# A nanobody on the helices of FliS

The surface our nanobody covers is largely helical, a patch of exposed hydrocarbon side chains bordered by polar and acidic ones. It belongs to the flagellar protein FliS from Leptolinea.

Here is the target: MYNQGQVYRKQEVQTATPLHLVIMAYDLAIRSCDQKDMVTALKAVSALRDALDYNYAEIAMNLLALYNWCLDCIRKQEYKQARQTLAELREAWVTIENQMNAPKAHPASTGVSMAVRTA

And the starting nanobody, numbered sequentially: QVQLVESGGGLVQAGGSLRLSCAASRRIGSSYDVAWFRQAPGKEREFVAKIVLVNGKTTYGDSVKGRFTISRDNAEYLVYLQMDSLKPEDTAVYYCAANTFLYGSTDPEYFQYWGQGTQVTVSS

Predicted complex (target, then binder):
């Protein structure tokens, strides 16, 4: 059934910025943790890890450590811990996305380095 | 949703030491930086020290390098600021703050969670 949610998802993907695609991957990971769907949760977090751009080495290495920790949590079925970390990062990325779309640069957006490869 | 509470402030003579603690109402996740800031009367809030929880990396303000040490106790959800060789210029209200490491900043406007502060007074 193609309903409002499906249309919104297709339109969102077709017009999404690289950062918004990352946020969508976080949403999948978080939803999968909430559903205790290990396979999907591992795939989503692995995709986030595989998309890291090591030209932004310090942030990318910090994210790598957290993603590996989240993967370990998910494998142990400790979904709440992984979910909490993913949600915190998601909120931060959303804030950064909103600042990038503002008419004038917000101070937070001028120093933030994207550690996710565009593709 | 995270509440931070500082403790350990007080009066100390110059050359002395104090250890501040920052306790969180819930475990501070490894995605956070935890920092100490201070504010003397009539002055702007100044960065003191930061620890990146995911890897333990520390950063210090120039005025406190070599005298202050930030550390953590993962078992107790605590972050400490050990302050040695204290000077009257260190007199201030000290604040614990936290935000995600994605900002990677020492600017106080990038920190989302703040404690209410603890007074440190260094007498000559």
């Amino acid at each position: 059934m193609y309903n409002q949610g499906q249309v919104y998802r297709k339109q969102e993907v077709q017009t999404a910025t690289p950062l918004h695609l990352v946020i969508m991957a976080y949403d999948l990971a978080i939803r999968s943790c909430d559903q205790k769907d290990m396979v999907t949760a591992l795939k989503a977090v692995s995709a986030l890890r595989d998309a890291l751009d090591y030209n932004y080495a310090e942030i990318a290495m910090n994210l790598l450590a957290l993603y590996n920790w989240c993967l370990d949590c998910i494998r142990k079925q400790e979904y709440k811990q992984a979910r909490q970390t993913l949600a915190e990062l998601r909120e931060a990325w959303v804030t950064i996305e909103n600042q990038m779309n503002a008419p004038k640069a917000h101070p937070a957006s001028t120093g933030v380095s994207m550690a996710v490869r565009t593709a | 949703q995270v509440q931070l509470v500082e403790s350990g402030g007080g009066l100390v003579q110059a050359g002395g030491s104090l250890r501040l603690s920052c306790a969180a109402s819930r475990r501070i996740g490894s995605s956070y930086d935890v920092a100490w800031f201070r504010q003397a009367p009539g002055k702007e809030r100044e960065f003191v020290a930061k620890i990146v929880l995911v890897n333990g990396k520390t950063t210090y303000g120039d005025s406190v390098k070599g005298r202050f040490t930030i550390s953590r106790d993962n078992a107790e959800y605590l972050v400490y600021l050990q302050m040695d060789s204290l000077k009257p210029e260190d007199t201030a209200v000290y604040y614990c703050a936290a935000n995600t490491f994605l900002y990677g900043s020492t600017d106080p406007e990038y920190f989302q969670y703040w404690g209410q502060g603890t007074q440190v007074t260094v007498s000559s």

The binder's CDR3 lies across the target's L63, A92, W93 and I96, with CDR2 near N62 and CDR1 near E88. Every structure and binding change we discuss comes from a predictive model, not an experiment. We compare each design with the best so far, the reference.

## 1. Position 110

We begin in CDR3 with Y to F at position 110, where the tyrosine rests against the target's P107. This is predicted to impair binding, and the complex becomes uncertain. Only a hydroxyl is removed, and the contacts don't explain the loss.

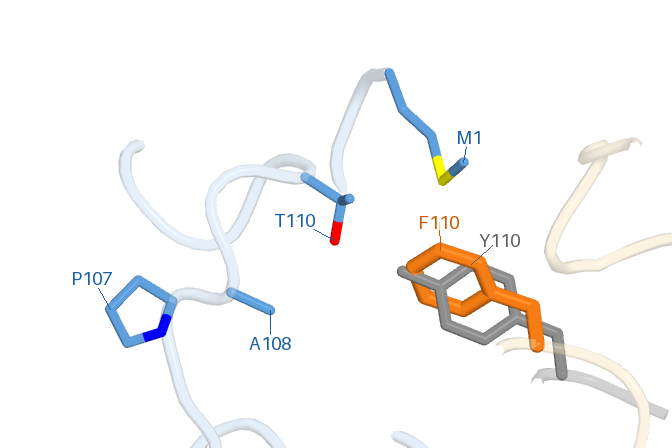
Y to F at position 110 near target P107 and A108, with the old side chain gray, the new orange and target residues blue. In every panel, a dashed line is a polar contact in that particular model; only those that persist from model to model count as bonds in the text.

## 2. Positions 27 and 32

In CDR1, take R to H at position 27 and Y to T at position 32. The originals graze the target's Q84 and E88, respectively. We expect a weaker binder. With no reliable placement, we cannot tell which substitution matters.

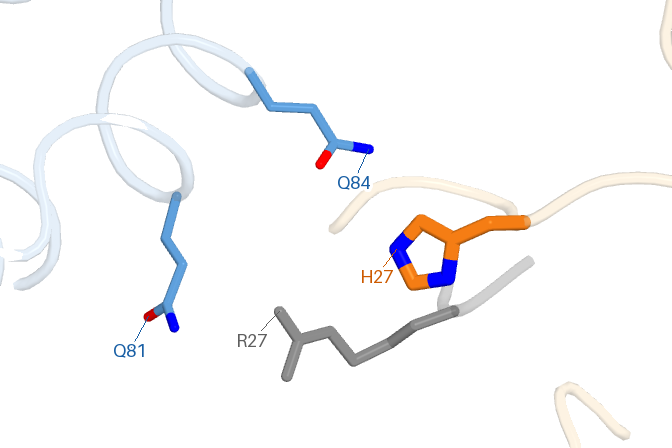
R to H at position 27, near target Q81 and Q84.

## 3. Positions 52 and 102

Next come V to I at position 52 and L to S at position 102. The valine brushes target N62; the leucine nestles among L63, A92, W93 and I96. The pair is predicted to be very harmful, leaving no dependable complex. Small, polar serine probably cannot fill that hydrophobic site, though it isn't tested alone.

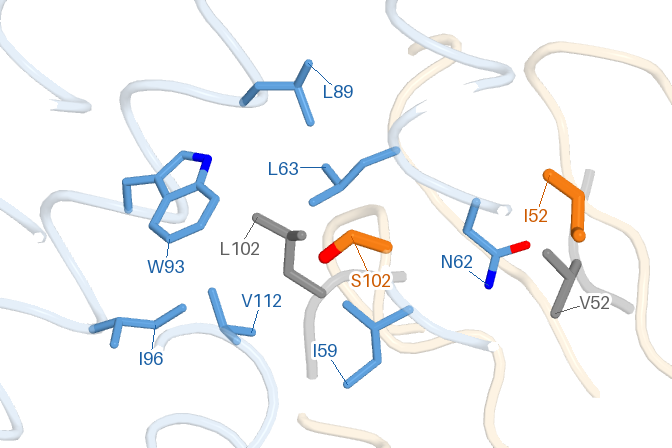
L to S at position 102 and V to I at position 52, with target N62, L63, W93 and I96.

## 4. Position 30

Consider S to R at position 30, where serine hardly reaches the target's L66. This design is expected to be a much stronger binder and becomes the reference. Arginine lies against target W69, and binder V54 picks up target A65. A long, cationic side chain plausibly suits tryptophan's aromatic face.

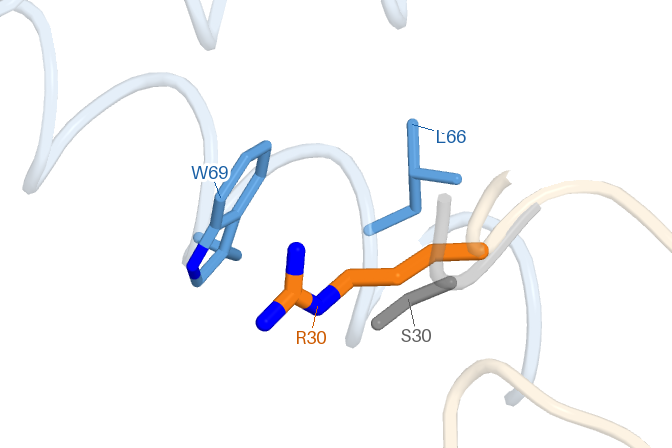
S to R at position 30, beside target L66 and W69.

## 5. Positions 101 and 104

Now we have F to M at position 101 and G to T at position 104. Phenylalanine covers target N62, L63 and L66, while glycine has no lasting partner. Together they are predicted to improve binding, and we keep both. Flexible methionine holds those contacts and reaches target L89; threonine meets E58 and I59. Either could help by burying more surface.

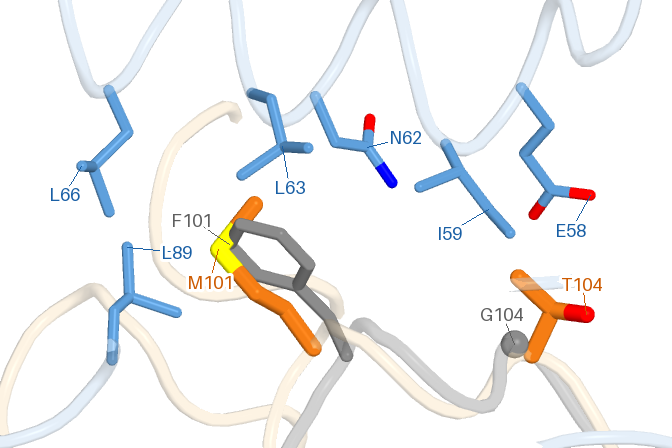
F to M at position 101 and G to T at position 104, with target E58, I59, L66 and L89.

## 6. Positions 29 and 57

This design combines G to S at position 29 with K to R at position 57, whose original residues skim target E88 and E58, respectively. It outperforms the reference in silico and replaces it. Serine hydrogen-bonds to E88, although binder Y32 stops packing there; arginine only grazes target E58 and N62. The hydrogen bond may be responsible, but isn't isolated.

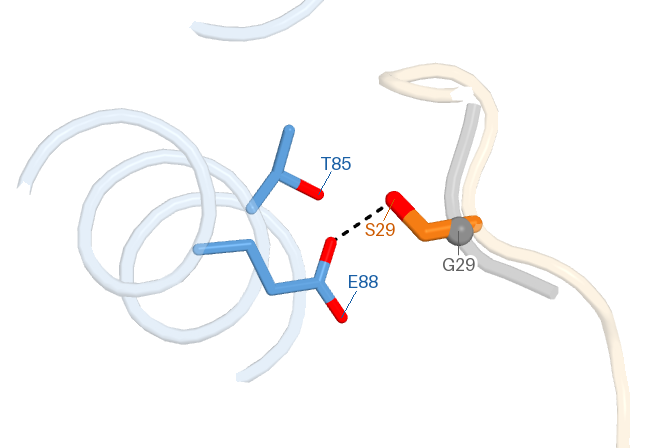
G to S at position 29, near target T85 and E88.

## 7. Positions 30 and 54

Take R to S at position 30 and V to M at position 54. Arginine contacts target W69, and valine covers N62, A65 and L66. The result is expected to be a far weaker binder. Serine finds no steady partner, methionine trades N62 for W69, and binder M101 loses target L89. Given design 4, removing arginine probably explains much of this.

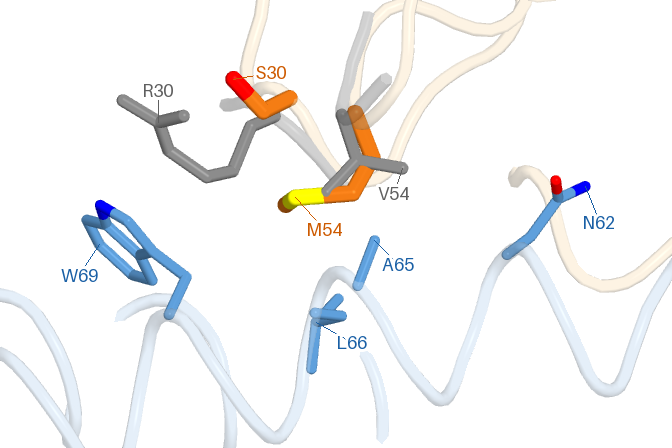
V to M at position 54 and R to S at position 30, with target A65, L66 and W69.

## 8. Positions 103 and 110

Here are Y to H at position 103 and Y to T at position 110. The first tyrosine contacts target I96 and V112 and hydrogen-bonds to Q99; the second bonds to P107's backbone. The pair is predicted to be harmless, without gain, so the reference stays. Histidine just brushes I96 and threonine disengages, suggesting those contacts are dispensable here.

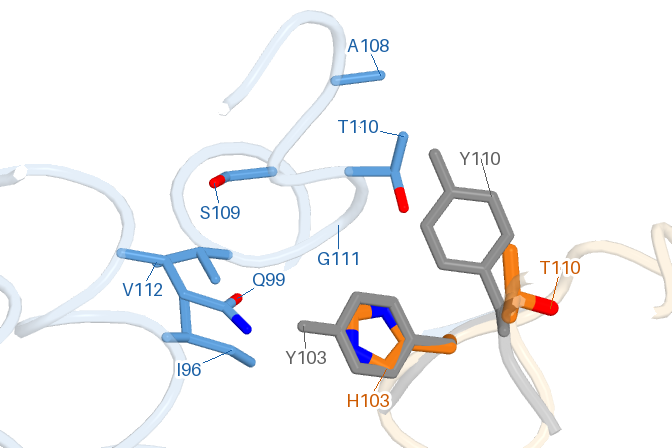
Y to H at position 103 and Y to T at position 110, near target I96, Q99 and V112.

## 9. Position 104

With T to S at position 104, we alter a residue now lying against target E58 and G111. The design underperforms in silico. Serine hydrogen-bonds to E58 but loses the packing, so threonine's methyl group seems worth more than that bond.

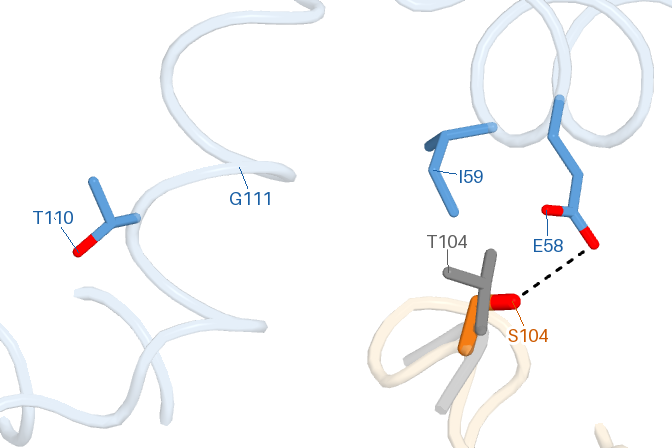
T to S at position 104, with target E58 and G111.

## 10. Positions 32 and 102

Next are Y to R at position 32 and L to F at position 102. Tyrosine skims target E88; leucine sits among I59, L63, L89, A92, W93 and I96. Binding is predicted to be severely impaired. Arginine still only skims E88, and phenylalanine misses I59. Binder M101 loses target L89, and binder Y103 loses target I96 and Q99, so the bulkier ring may displace its neighbors.

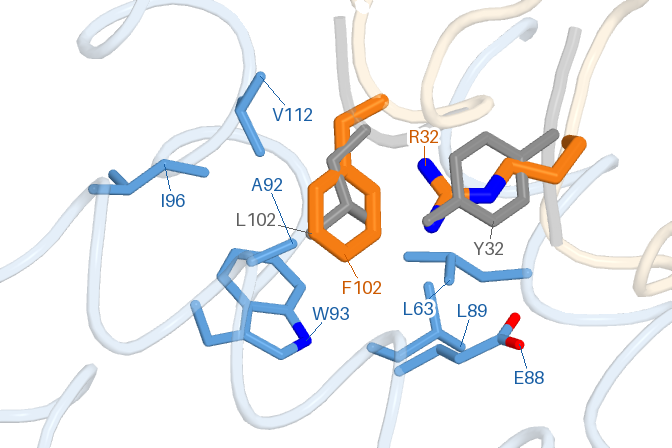
L to F at position 102 and Y to R at position 32, with target L63, E88, W93 and I96.

## 11. Positions 55 and 102

Now take N to H at position 55, where asparagine hydrogen-bonds to target N62, and L to D at position 102, in the hydrophobic site. We expect a much weaker binder. The model cannot place it convincingly; burying aspartate's charge is the likely problem, though histidine may contribute.

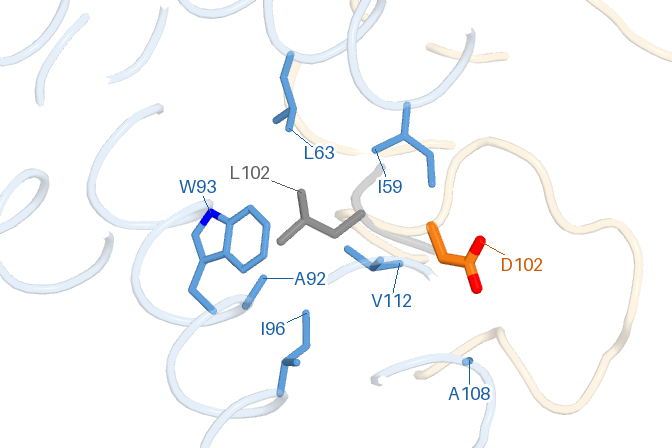
L to D at position 102, among target L63, A92, W93 and I96.

## 12. Positions 52 and 55

Within CDR2, we have V to A at position 52 and N to Y at position 55. Both originals engage target N62, by packing and hydrogen bonding, respectively. This is predicted to be harmful. Alanine scarcely reaches N62, while tyrosine spreads over target M61, N62 and A65 without the bond. Either loss could matter.

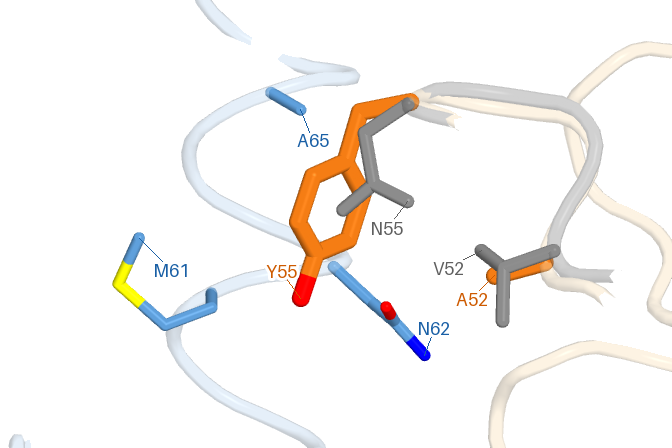
N to Y at position 55 and V to A at position 52, with target M61, N62 and A65.

## 13. Positions 29 and 54

Consider S to N at position 29 and V to A at position 54. Serine bonds to target E88; valine contacts N62, A65 and L66. The combination is predicted to be helpful, giving a new reference. Asparagine meets target T85, and alanine retains only L66. Target E88 exchanges hydrogen bonds from the binder's S29 and S31 for one from Y32 and a salt bridge with R27. That rearrangement may underlie the gain.

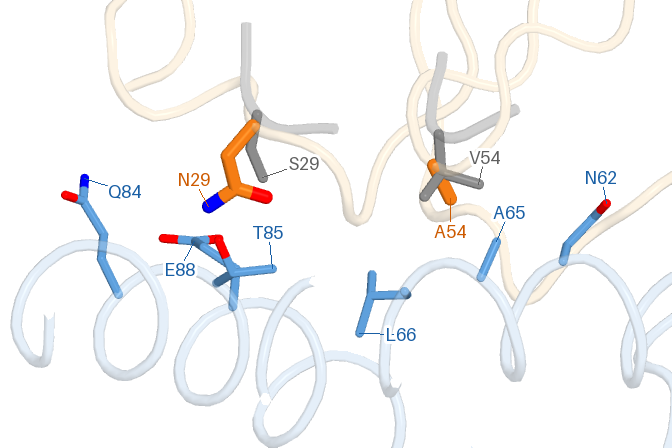
V to A at position 54 and S to N at position 29, with target L66, T85 and E88.

## 14. Positions 29 and 54

At the same sites, facing target T85 and L66, come N to T at position 29 and A to K at position 54. This design underperforms badly in silico, with no trustworthy arrangement. Long, charged lysine may fit poorly beside L66, but threonine's effect is inseparable.

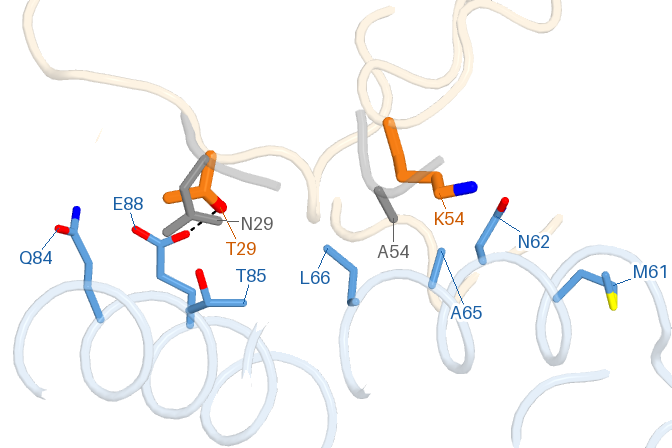
A to K at position 54 and N to T at position 29, near target L66 and T85.

## 15. Positions 31 and 54

Take S to L at position 31 and A to V at position 54, which touch target L89 and L66, respectively. These are predicted to impair binding greatly. Valine regains target N62 and A65, while leucine contacts L66, T85 and E88. The binder's R27, N29 and Y32 lose packing. Since earlier references carry valine, crowding by leucine is the likelier cause.

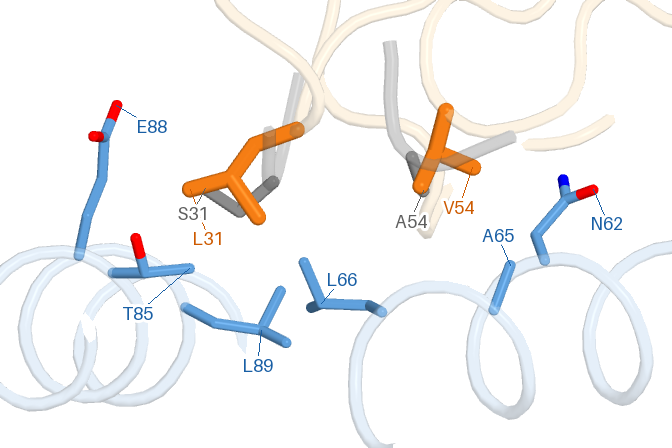
S to L at position 31 and A to V at position 54, with target L66, T85, E88 and L89.

## 16. Positions 55 and 110

Here we have N to S at position 55 and Y to R at position 110. Asparagine bonds to target N62; tyrosine now rests on H106 and A108. Predicted binding is essentially unchanged, and the reference stands. Serine preserves the N62 bond and arginine bonds to target S109, perhaps making an even exchange.

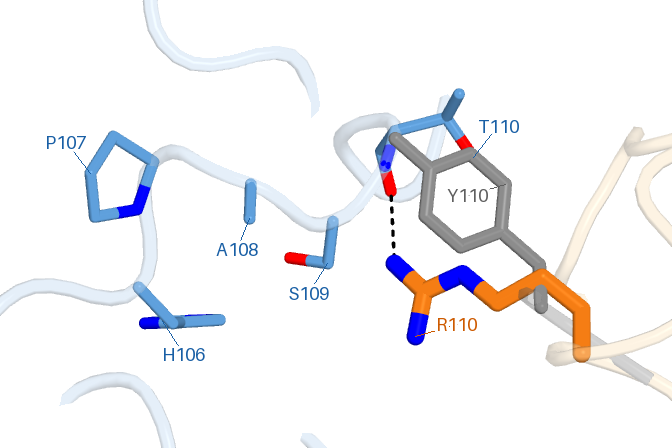
Y to R at position 110, near target H106, A108 and S109.

## What this surface asks for

The best is design 13, expected to be a much stronger binder than the start: QVQLVESGGGLVQAGGSLRLSCAASRRINRSYDVAWFRQAPGKEREFVAKIVLANGRTTYGDSVKGRFTISRDNAEYLVYLQMDSLKPEDTAVYYCAANTMLYTSTDPEYFQYWGQGTQVTVSS

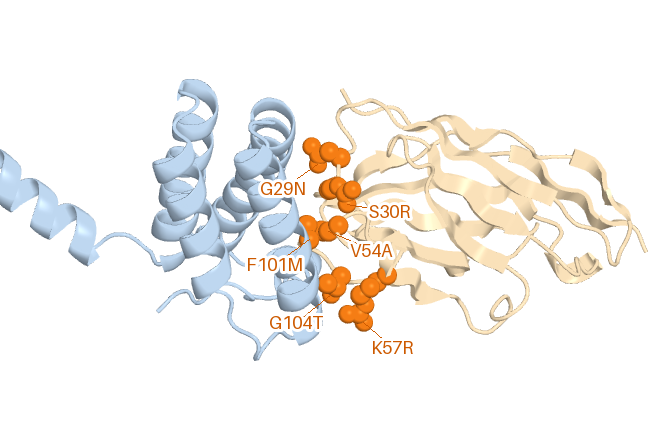
The final complex, target pale blue and binder pale orange, with side chains changed from the start as orange spheres.

The predictions favor leucine at binder position 102, in the hydrophobic site around target W93, flanked by M101 and T104. They favor arginine at binder position 30 against target W69, and the binder's R27 and Y32 around target E88, with N29 and a small residue at 31 nearby. In CDR2, they favor alanine at 54 and a compact hydrogen-bonding side chain at 55 for target N62. Binder positions 103 and 110 look more forgiving, although phenylalanine at 110 is disfavored.

Much of this rests on paired substitutions. With that caution, the predictions advise against polar, charged or aromatic replacements at binder position 102, bulk at 31, long side chains at 54, and serine at 30 or 104.